# Reading a nanobody interface, edit by edit

The surface covered here is a patch of short strands and neighboring loops on a bacterial cupin type-2 domain-containing protein. A nanobody meets it with two binding loops, CDR2 and CDR3. All structures and changes in binding come from computation, with none measured.

Target: MEPVNIENLKQFSKEGFRPNIIYMGTRFKIPLICMEDGQFIPPHPSAAGIFYVVEGTAEFTIVGEVKEVGAGSIVIASHGTERGIKAKGRLVVIAFHIT

Starting nanobody: QVKLEESGGGLVQAGGSLRLSCAASERTLSKKIWAWFRQAPGAEREFVAVIDGGTGITYYADSVKGRFTISRDNAKVTVYLQMNNLKREDTAVYFCAVNESQGYSAKEEGYNYWGQGTQVTVSS

Structure prediction before any mutation:
Amino acid sequence: MEPVNIENLKQFSKEGFRPNIIYMGTRFKIPLICMEDGQFIPPHPSAAGIFYVVEGTAEFTIVGEVKEVGAGSIVIASHGTERGIKAKGRLVVIAFHIT
Amino acid sequence: QVKLEESGGGLVQAGGSLRLSCAASERTLSKKIWAWFRQAPGAEREFVAVIDGGTGITYYADSVKGRFTISRDNAKVTVYLQMNNLKREDTAVYFCAVNESQGYSAKEEGYNYWGQGTQVTVSS
Repeated sequence: MEPVNIENLKQFSKEGFRPNIIYMGTRFKIPLICMEDGQFIPPHPSAAGIFYVVEGTAEFTIVGEVKEVGAGSIVIASHGTERGIKAKGRLVVIAFHIT
Repeated sequence: QVKLEESGGGLVQAGGSLRLSCAASERTLSKKIWAWFRQAPGAEREFVAVIDGGTGITYYADSVKGRFTISRDNAKVTVYLQMNNLKREDTAVYFCAVNESQGYSAKEEGYNYWGQGTQVTVSS
């Protein structure tokens, strides 16, 4: 598989965003999440996830606890726990969801 | 042309309740992202609540959490805002909005279609 440079895959929209799925396999998937200020993913339960903040500032909500994190941060959510992400300014997060 | 029509606003005493409705003219909007915003006199329009018409997932501004409930009826292409334990600071024009894309936003720029608003006035 060819190396992927996420700079070429960043995609922003004020009206709607969708994670850009870099990889989708049976064992894990890798979405690239690009958000403008005020966009968010509501808290919801999901697969185990590892989130790396590439640029910007995020408010992560994990089981009701809010933490503000910046670029270089890693956030981990266990399988089945609620997690949400809110952009504080323009945000890029790469995620690894373990299925 | 898409039309959003709000209803259910009015005058209510503090501690009371109101239920707002927002109906869309286009059936294709039933499963999109719907939100309520409000604008008090002299203030900017602020986010209140959002629902994904397809999944039913909701999110609320902190100022209304626990008092307001957003819900939908996909068959009627209608979204509701149940407002309980109303306070004087809830006085505003309430606007319904729809994002035809699939993103969630607390910003007005995230929404394509807007209703004309319905006045809610909370008296002491």

Numbering is sequential along each chain and follows no antibody scheme. At the start, CDR2 residues Val50, Ile57 and Tyr59 cover the target's Phe40, Pro42 and Pro43, with Tyr59 also hydrogen-bonding to Lys86. CDR3 runs along target residues 38 to 40, and its Lys107 forms a salt bridge with Asp37.

Every edit is in the nanobody. Each variant is compared with the parent sequence, the best design up to that point.

## 1. Position 104

What does Y104W do, given that Tyr104 in CDR3 packs against the target's Phe40 and Pro42 and shares a backbone hydrogen bond with Phe40? The calculation disfavors it and finds no reliable pose. Tryptophan's larger ring system may fit poorly here.

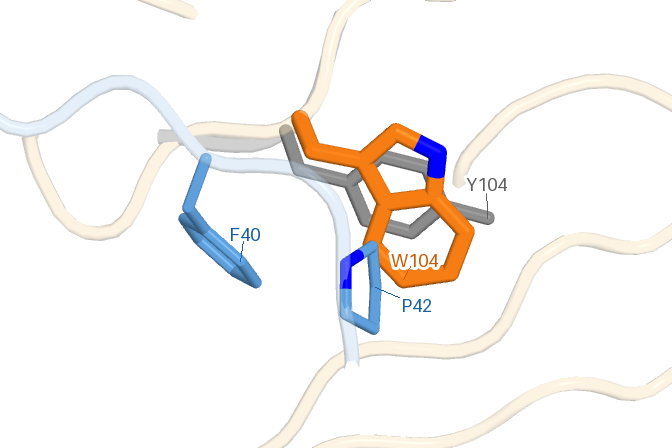
Y104W beside target Phe40 and Pro42, with the old side chain gray, the new one orange and target residues blue. Here and below, any dashes link polar atoms that lie close in one sampled model; the description keeps to bonds found in a majority of the models.

## 2. Positions 101 and 102

Ser101 grazes the target's Glu15 and Gly16, and Gln102 grazes Phe17, so how does S101P + Q102P fare? It is expected to be a weaker binder, with an uncertain placement. Consecutive prolines may restrict CDR3 too much, though neither can be blamed individually.

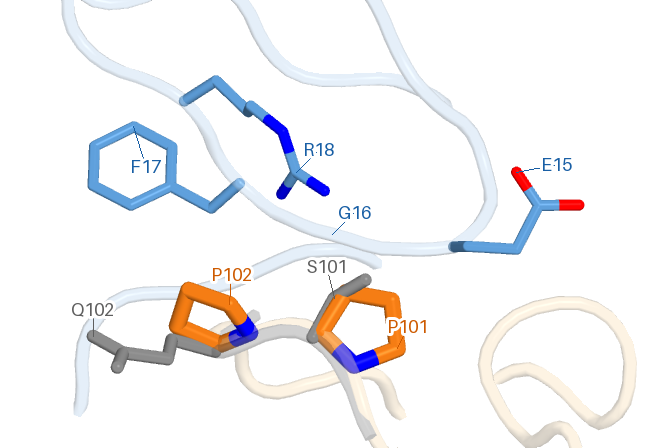
S101P + Q102P near target Glu15, Gly16 and Phe17.

## 3. Position 106

What follows from A106N, where alanine makes a backbone hydrogen bond with the target's Gly38? Predicted binding is essentially unchanged, and the parent sequence stays. Asparagine keeps the bond and adds packing on Gly38, apparently worth little alone.

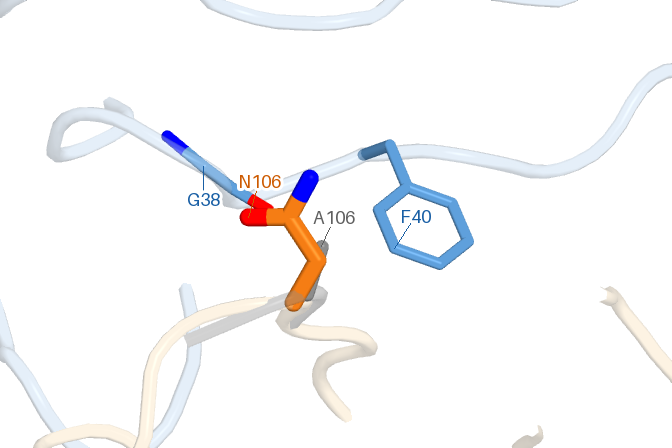
A106N near target Gly38 and Phe40.

## 4. Positions 100 and 106

And what of E100L + A106N, combining that edit beside target Gly38 with one at Glu100, which has no lasting target contact? The calculation favors the pair, which becomes the parent sequence.

Asn106 again bonds to and packs on Gly38. Since A106N alone was neutral, the gain seems to need Leu100, perhaps in concert with Asn106. Leucine makes no lasting contact either, so the contacts leave this unexplained. Removing a negative charge or reshaping the loop might help.

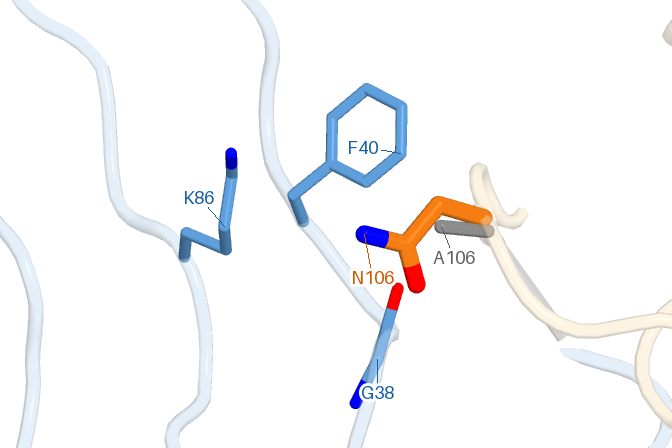
A106N, one edit of the pair, near target Gly38, Phe40 and Lys86.

## 5. Position 105

Ser105 rests against the target's Gln39; what happens with S105F? A much weaker binder is expected, and no dependable pose emerges. A phenyl ring probably needs more room than this close approach to the strand allows.

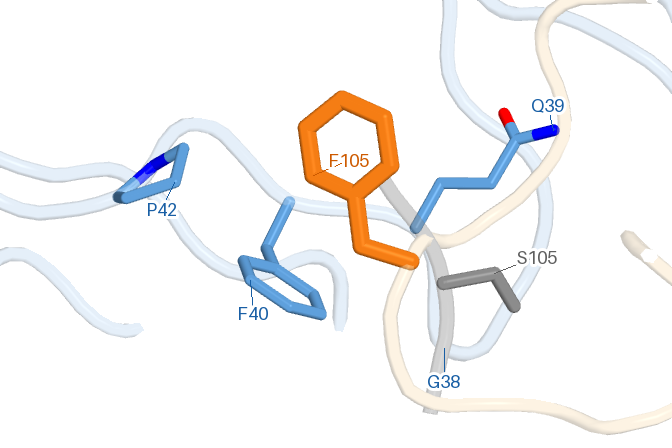
S105F laid onto the earlier design's pose, near target Gln39 and Phe40.

## 6. Positions 99 and 106

How does N99K + N106Y compare, when Asn99 hydrogen-bonds to the backbone of target Glu15 and Asn106 sits against Gly38? It is strongly disfavored by the calculation, and its placement is unresolved. Lysine may lose the hydrogen bond, or tyrosine may crowd the strand; the pair cannot tell us which.

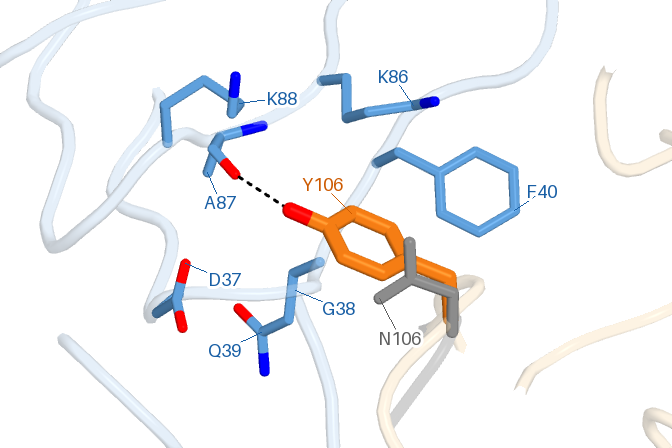
N106Y, one edit of the pair, near target Asp37, Gly38 and Lys86.

## 7. Position 104

What does Y104V do to the contact with target Phe40 and Pro42? This variant is expected to be a far weaker binder and lacks a trustworthy pose. Valine is hydrophobic, but probably too short to cover what the ring covered.

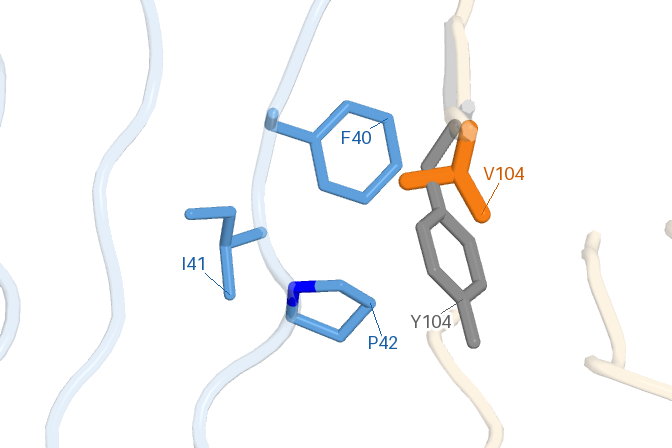
Y104V beside target Phe40, Ile41 and Pro42.

## 8. Positions 57 and 103

Ile57 packs against the target's Pro42, while Gly103 brushes Gly16 and Phe17, so where does I57V + G103L lead? The calculation heavily disfavors it and cannot place it reliably. Valine could weaken the CDR2 packing, and leucine could crowd the target loop, but their effects are not separated.

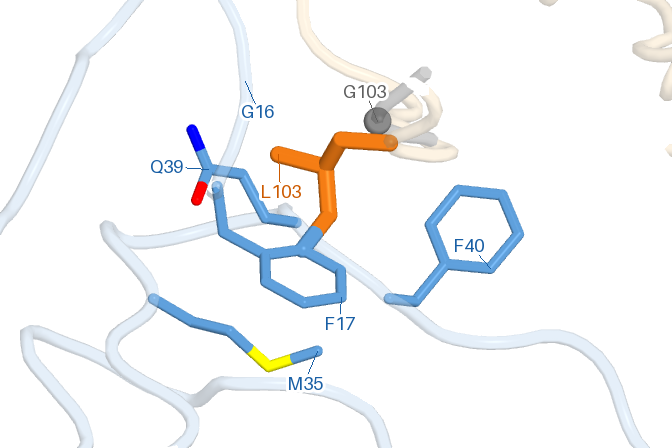
G103L, one edit of the pair, near target Gly16, Phe17 and Met35.

## 9. Position 112

Asn112 in CDR3 only just reaches the target's Glu15; what does N112D bring? A far weaker binder is expected, with no settled pose. Aspartate keeps asparagine's shape but places a negative charge near glutamate, making repulsion a plausible cause.

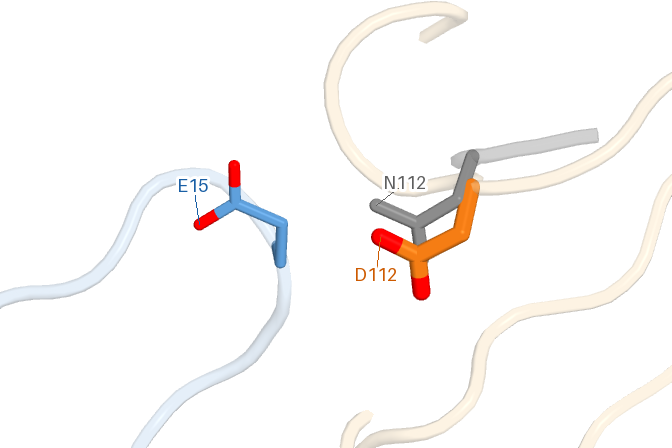
N112D near target Glu15.

## 10. Positions 102 and 103

What about Q102S + G103R, with Gln102 now lacking any persistent contact and Gly103 skimming target Gly16 and Phe17? The pair is sharply disfavored by the calculation, leaving the pose in doubt. As with the leucine variant, bulk at 103 is a suspect, though the second edit prevents a firm assignment.

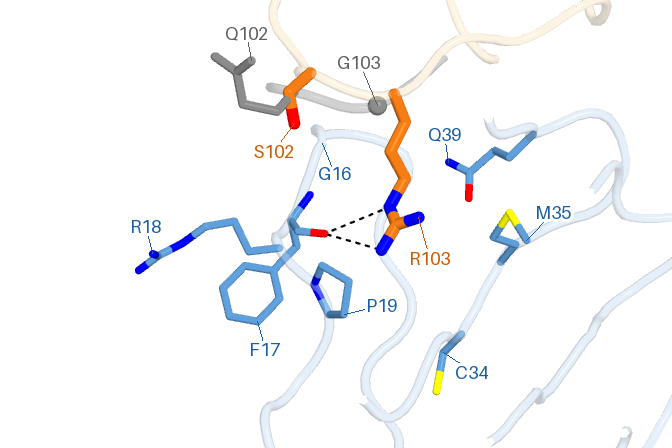
Q102S + G103R near target Gly16, Phe17 and Pro19.

## 11. Positions 58 and 104

How does T58I + Y104T fare, altering a CDR2 residue with no regular target contact and the ring on target Phe40 and Pro42? It is expected to be a much weaker binder, without a reliable placement. Losing the ring could suffice, as the valine variant suggests, but Ile58 may contribute.

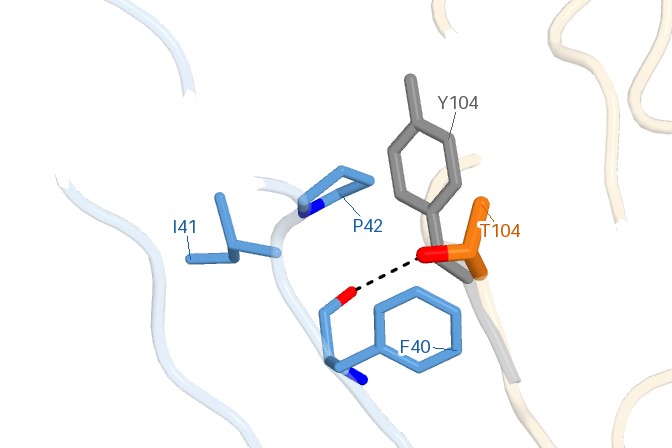
Y104T, one edit of the pair, beside target Phe40 and Pro42.

## 12. Position 104

What happens with Y104P, where tyrosine meets target Phe40 through both ring and backbone? The calculation strongly disfavors it and yields no convincing pose. Proline lacks both an aromatic ring and a backbone NH, so it may disrupt packing and strand pairing together.

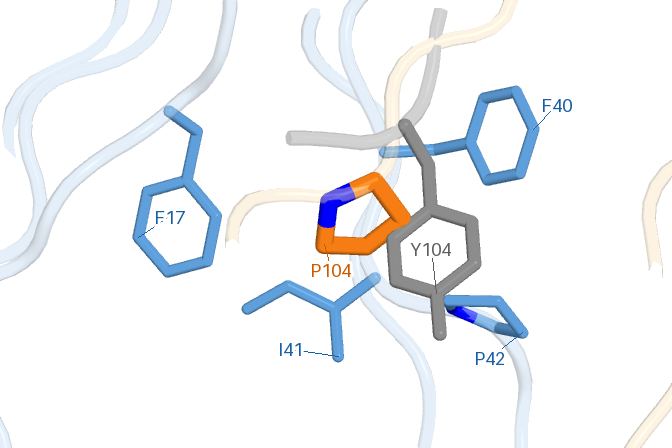
Y104P near target Phe17, Phe40 and Pro42.

## 13. Position 104

And Y104F, which takes only the hydroxyl from the ring lying on target Phe40 and Pro42? A weaker binder is expected, again with an uncertain pose, though the loss is smaller than with valine or proline. An aromatic ring seems to supply part of what is needed. The contacts do not explain why the hydroxyl matters.

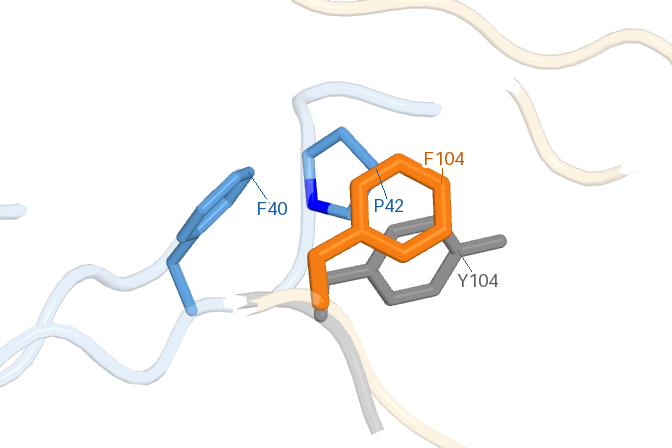
Y104F beside target Phe40 and Pro42.

## 14. Position 105

What does S105T change for the serine resting on target Gln39? It is favored by the calculation and joins the parent sequence.

Thr105 still packs against Gln39. Elsewhere, nanobody Ser101 gains packing on Glu15, while Tyr59 loses its hydrogen bond to Lys86. Threonine's small branched side chain suits extended backbones and may steady this segment without phenylalanine's bulk.

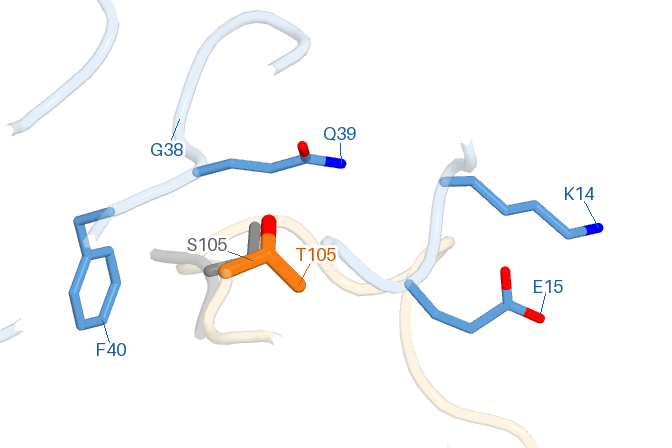
S105T near target Glu15, Gln39 and Phe40.

## 15. Positions 103 and 106

Gly103 lightly touches target residues 15 to 17, and Asn106 bonds to and packs on Gly38; what follows from G103T + N106A? The pair is expected to be a far weaker binder, and its pose is unclear. Alanine served about as well as asparagine earlier, which casts suspicion on Thr103, although the parent sequence has since changed.

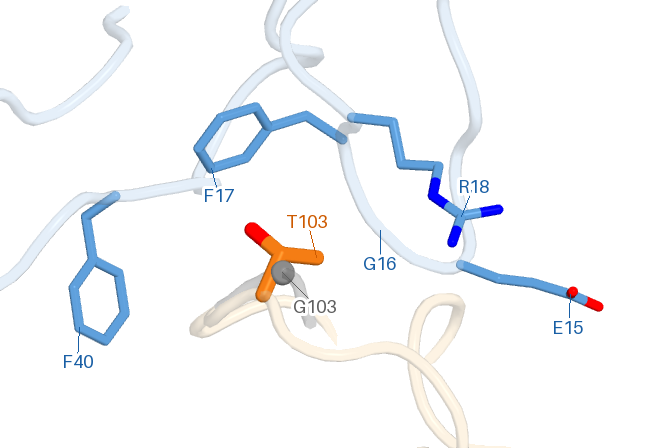
G103T, one edit of the pair, near target Glu15, Gly16 and Phe17.

## 16. Position 103

What does G103Y do alone, where glycine skims the target's Glu15, Gly16 and Phe17? The calculation disfavors it by a wide margin.

Tyr103 packs against target Ser13, Pro19, Ile33, Cys34, Met35, Gln39 and Ile41, but the nanobody shifts. Its Val50 leaves Phe40, Asn99 loses its bond to Glu15, and Ser101 trades Glu15 for Ser13. The ring apparently fits only by displacing established contacts. Together with the paired edits at 103, this suggests that the original pose needs glycine's small size or flexibility.

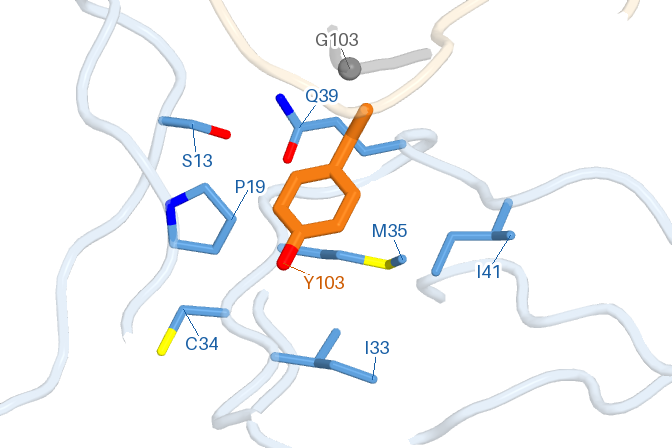
G103Y among target Ser13, Pro19, Ile33, Cys34, Met35, Gln39 and Ile41.

## 17. Position 101

Ser101 now packs against target Glu15 and hydrogen-bonds to its backbone, so how does S101G fare? It is expected to be a stronger binder and becomes the parent sequence.

Gly101 retains only a faint contact with Glu15, so its own contacts cannot explain the gain. Extra backbone freedom may let neighboring residues settle against the target, a reading consistent with the earlier double-proline result.

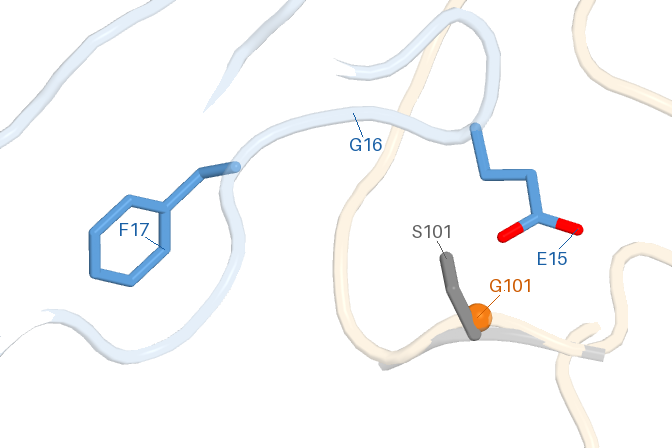
S101G near target Glu15, Gly16 and Phe17.

## What this target wants

The best design carries E100L + S101G + S105T + A106N. It is expected to be a far stronger binder than the starting nanobody, and its interface is predicted with confidence.

Final nanobody: QVKLEESGGGLVQAGGSLRLSCAASERTLSKKIWAWFRQAPGAEREFVAVIDGGTGITYYADSVKGRFTISRDNAKVTVYLQMNNLKREDTAVYFCAVNLGQGYTNKEEGYNYWGQGTQVTVSS

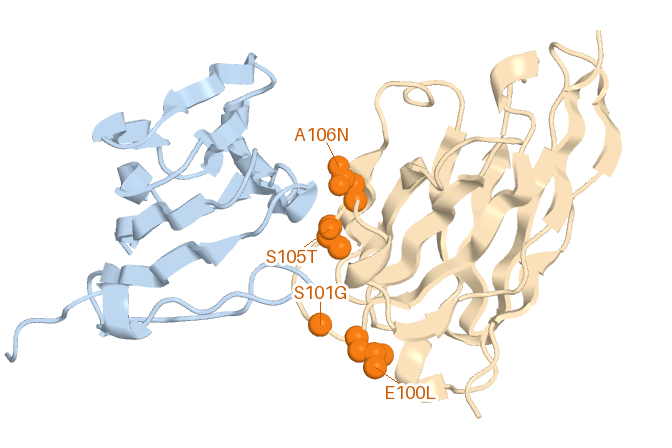
The final complex, with the target pale blue, the nanobody pale orange and side chains that differ from the start as orange spheres.

The predictions favor a CDR3 lying close enough to pair backbones with the target: nanobody Gly103 with Phe17, Tyr104 with Phe40, and Asn106 with Gly38. They favor glycine at 103, tyrosine over every alternative tried at 104, and a compact threonine at 105 against the target's Gln39. Leucine at 100, tested only alongside Asn106, and glycine at 101 seem to help indirectly.

Around this core, nanobody Val50, Ile57 and Tyr59 give hydrophobic cover to the target's Phe40, Pro42 and Pro43, and Gln102 packs against Pro19. Neutral Asn99 and Asn112 hydrogen-bond to the target's Glu15, while positive Lys107 pairs with Asp37. Of these surrounding positions, only 112 was tested alone.

The predictions argue against bulk at 103 or 105, replacing Tyr104, paired prolines at 101 and 102, and a negative charge at 112. Above all, they favor preserving the close fit of the backbones over adding contacts that move the nanobody.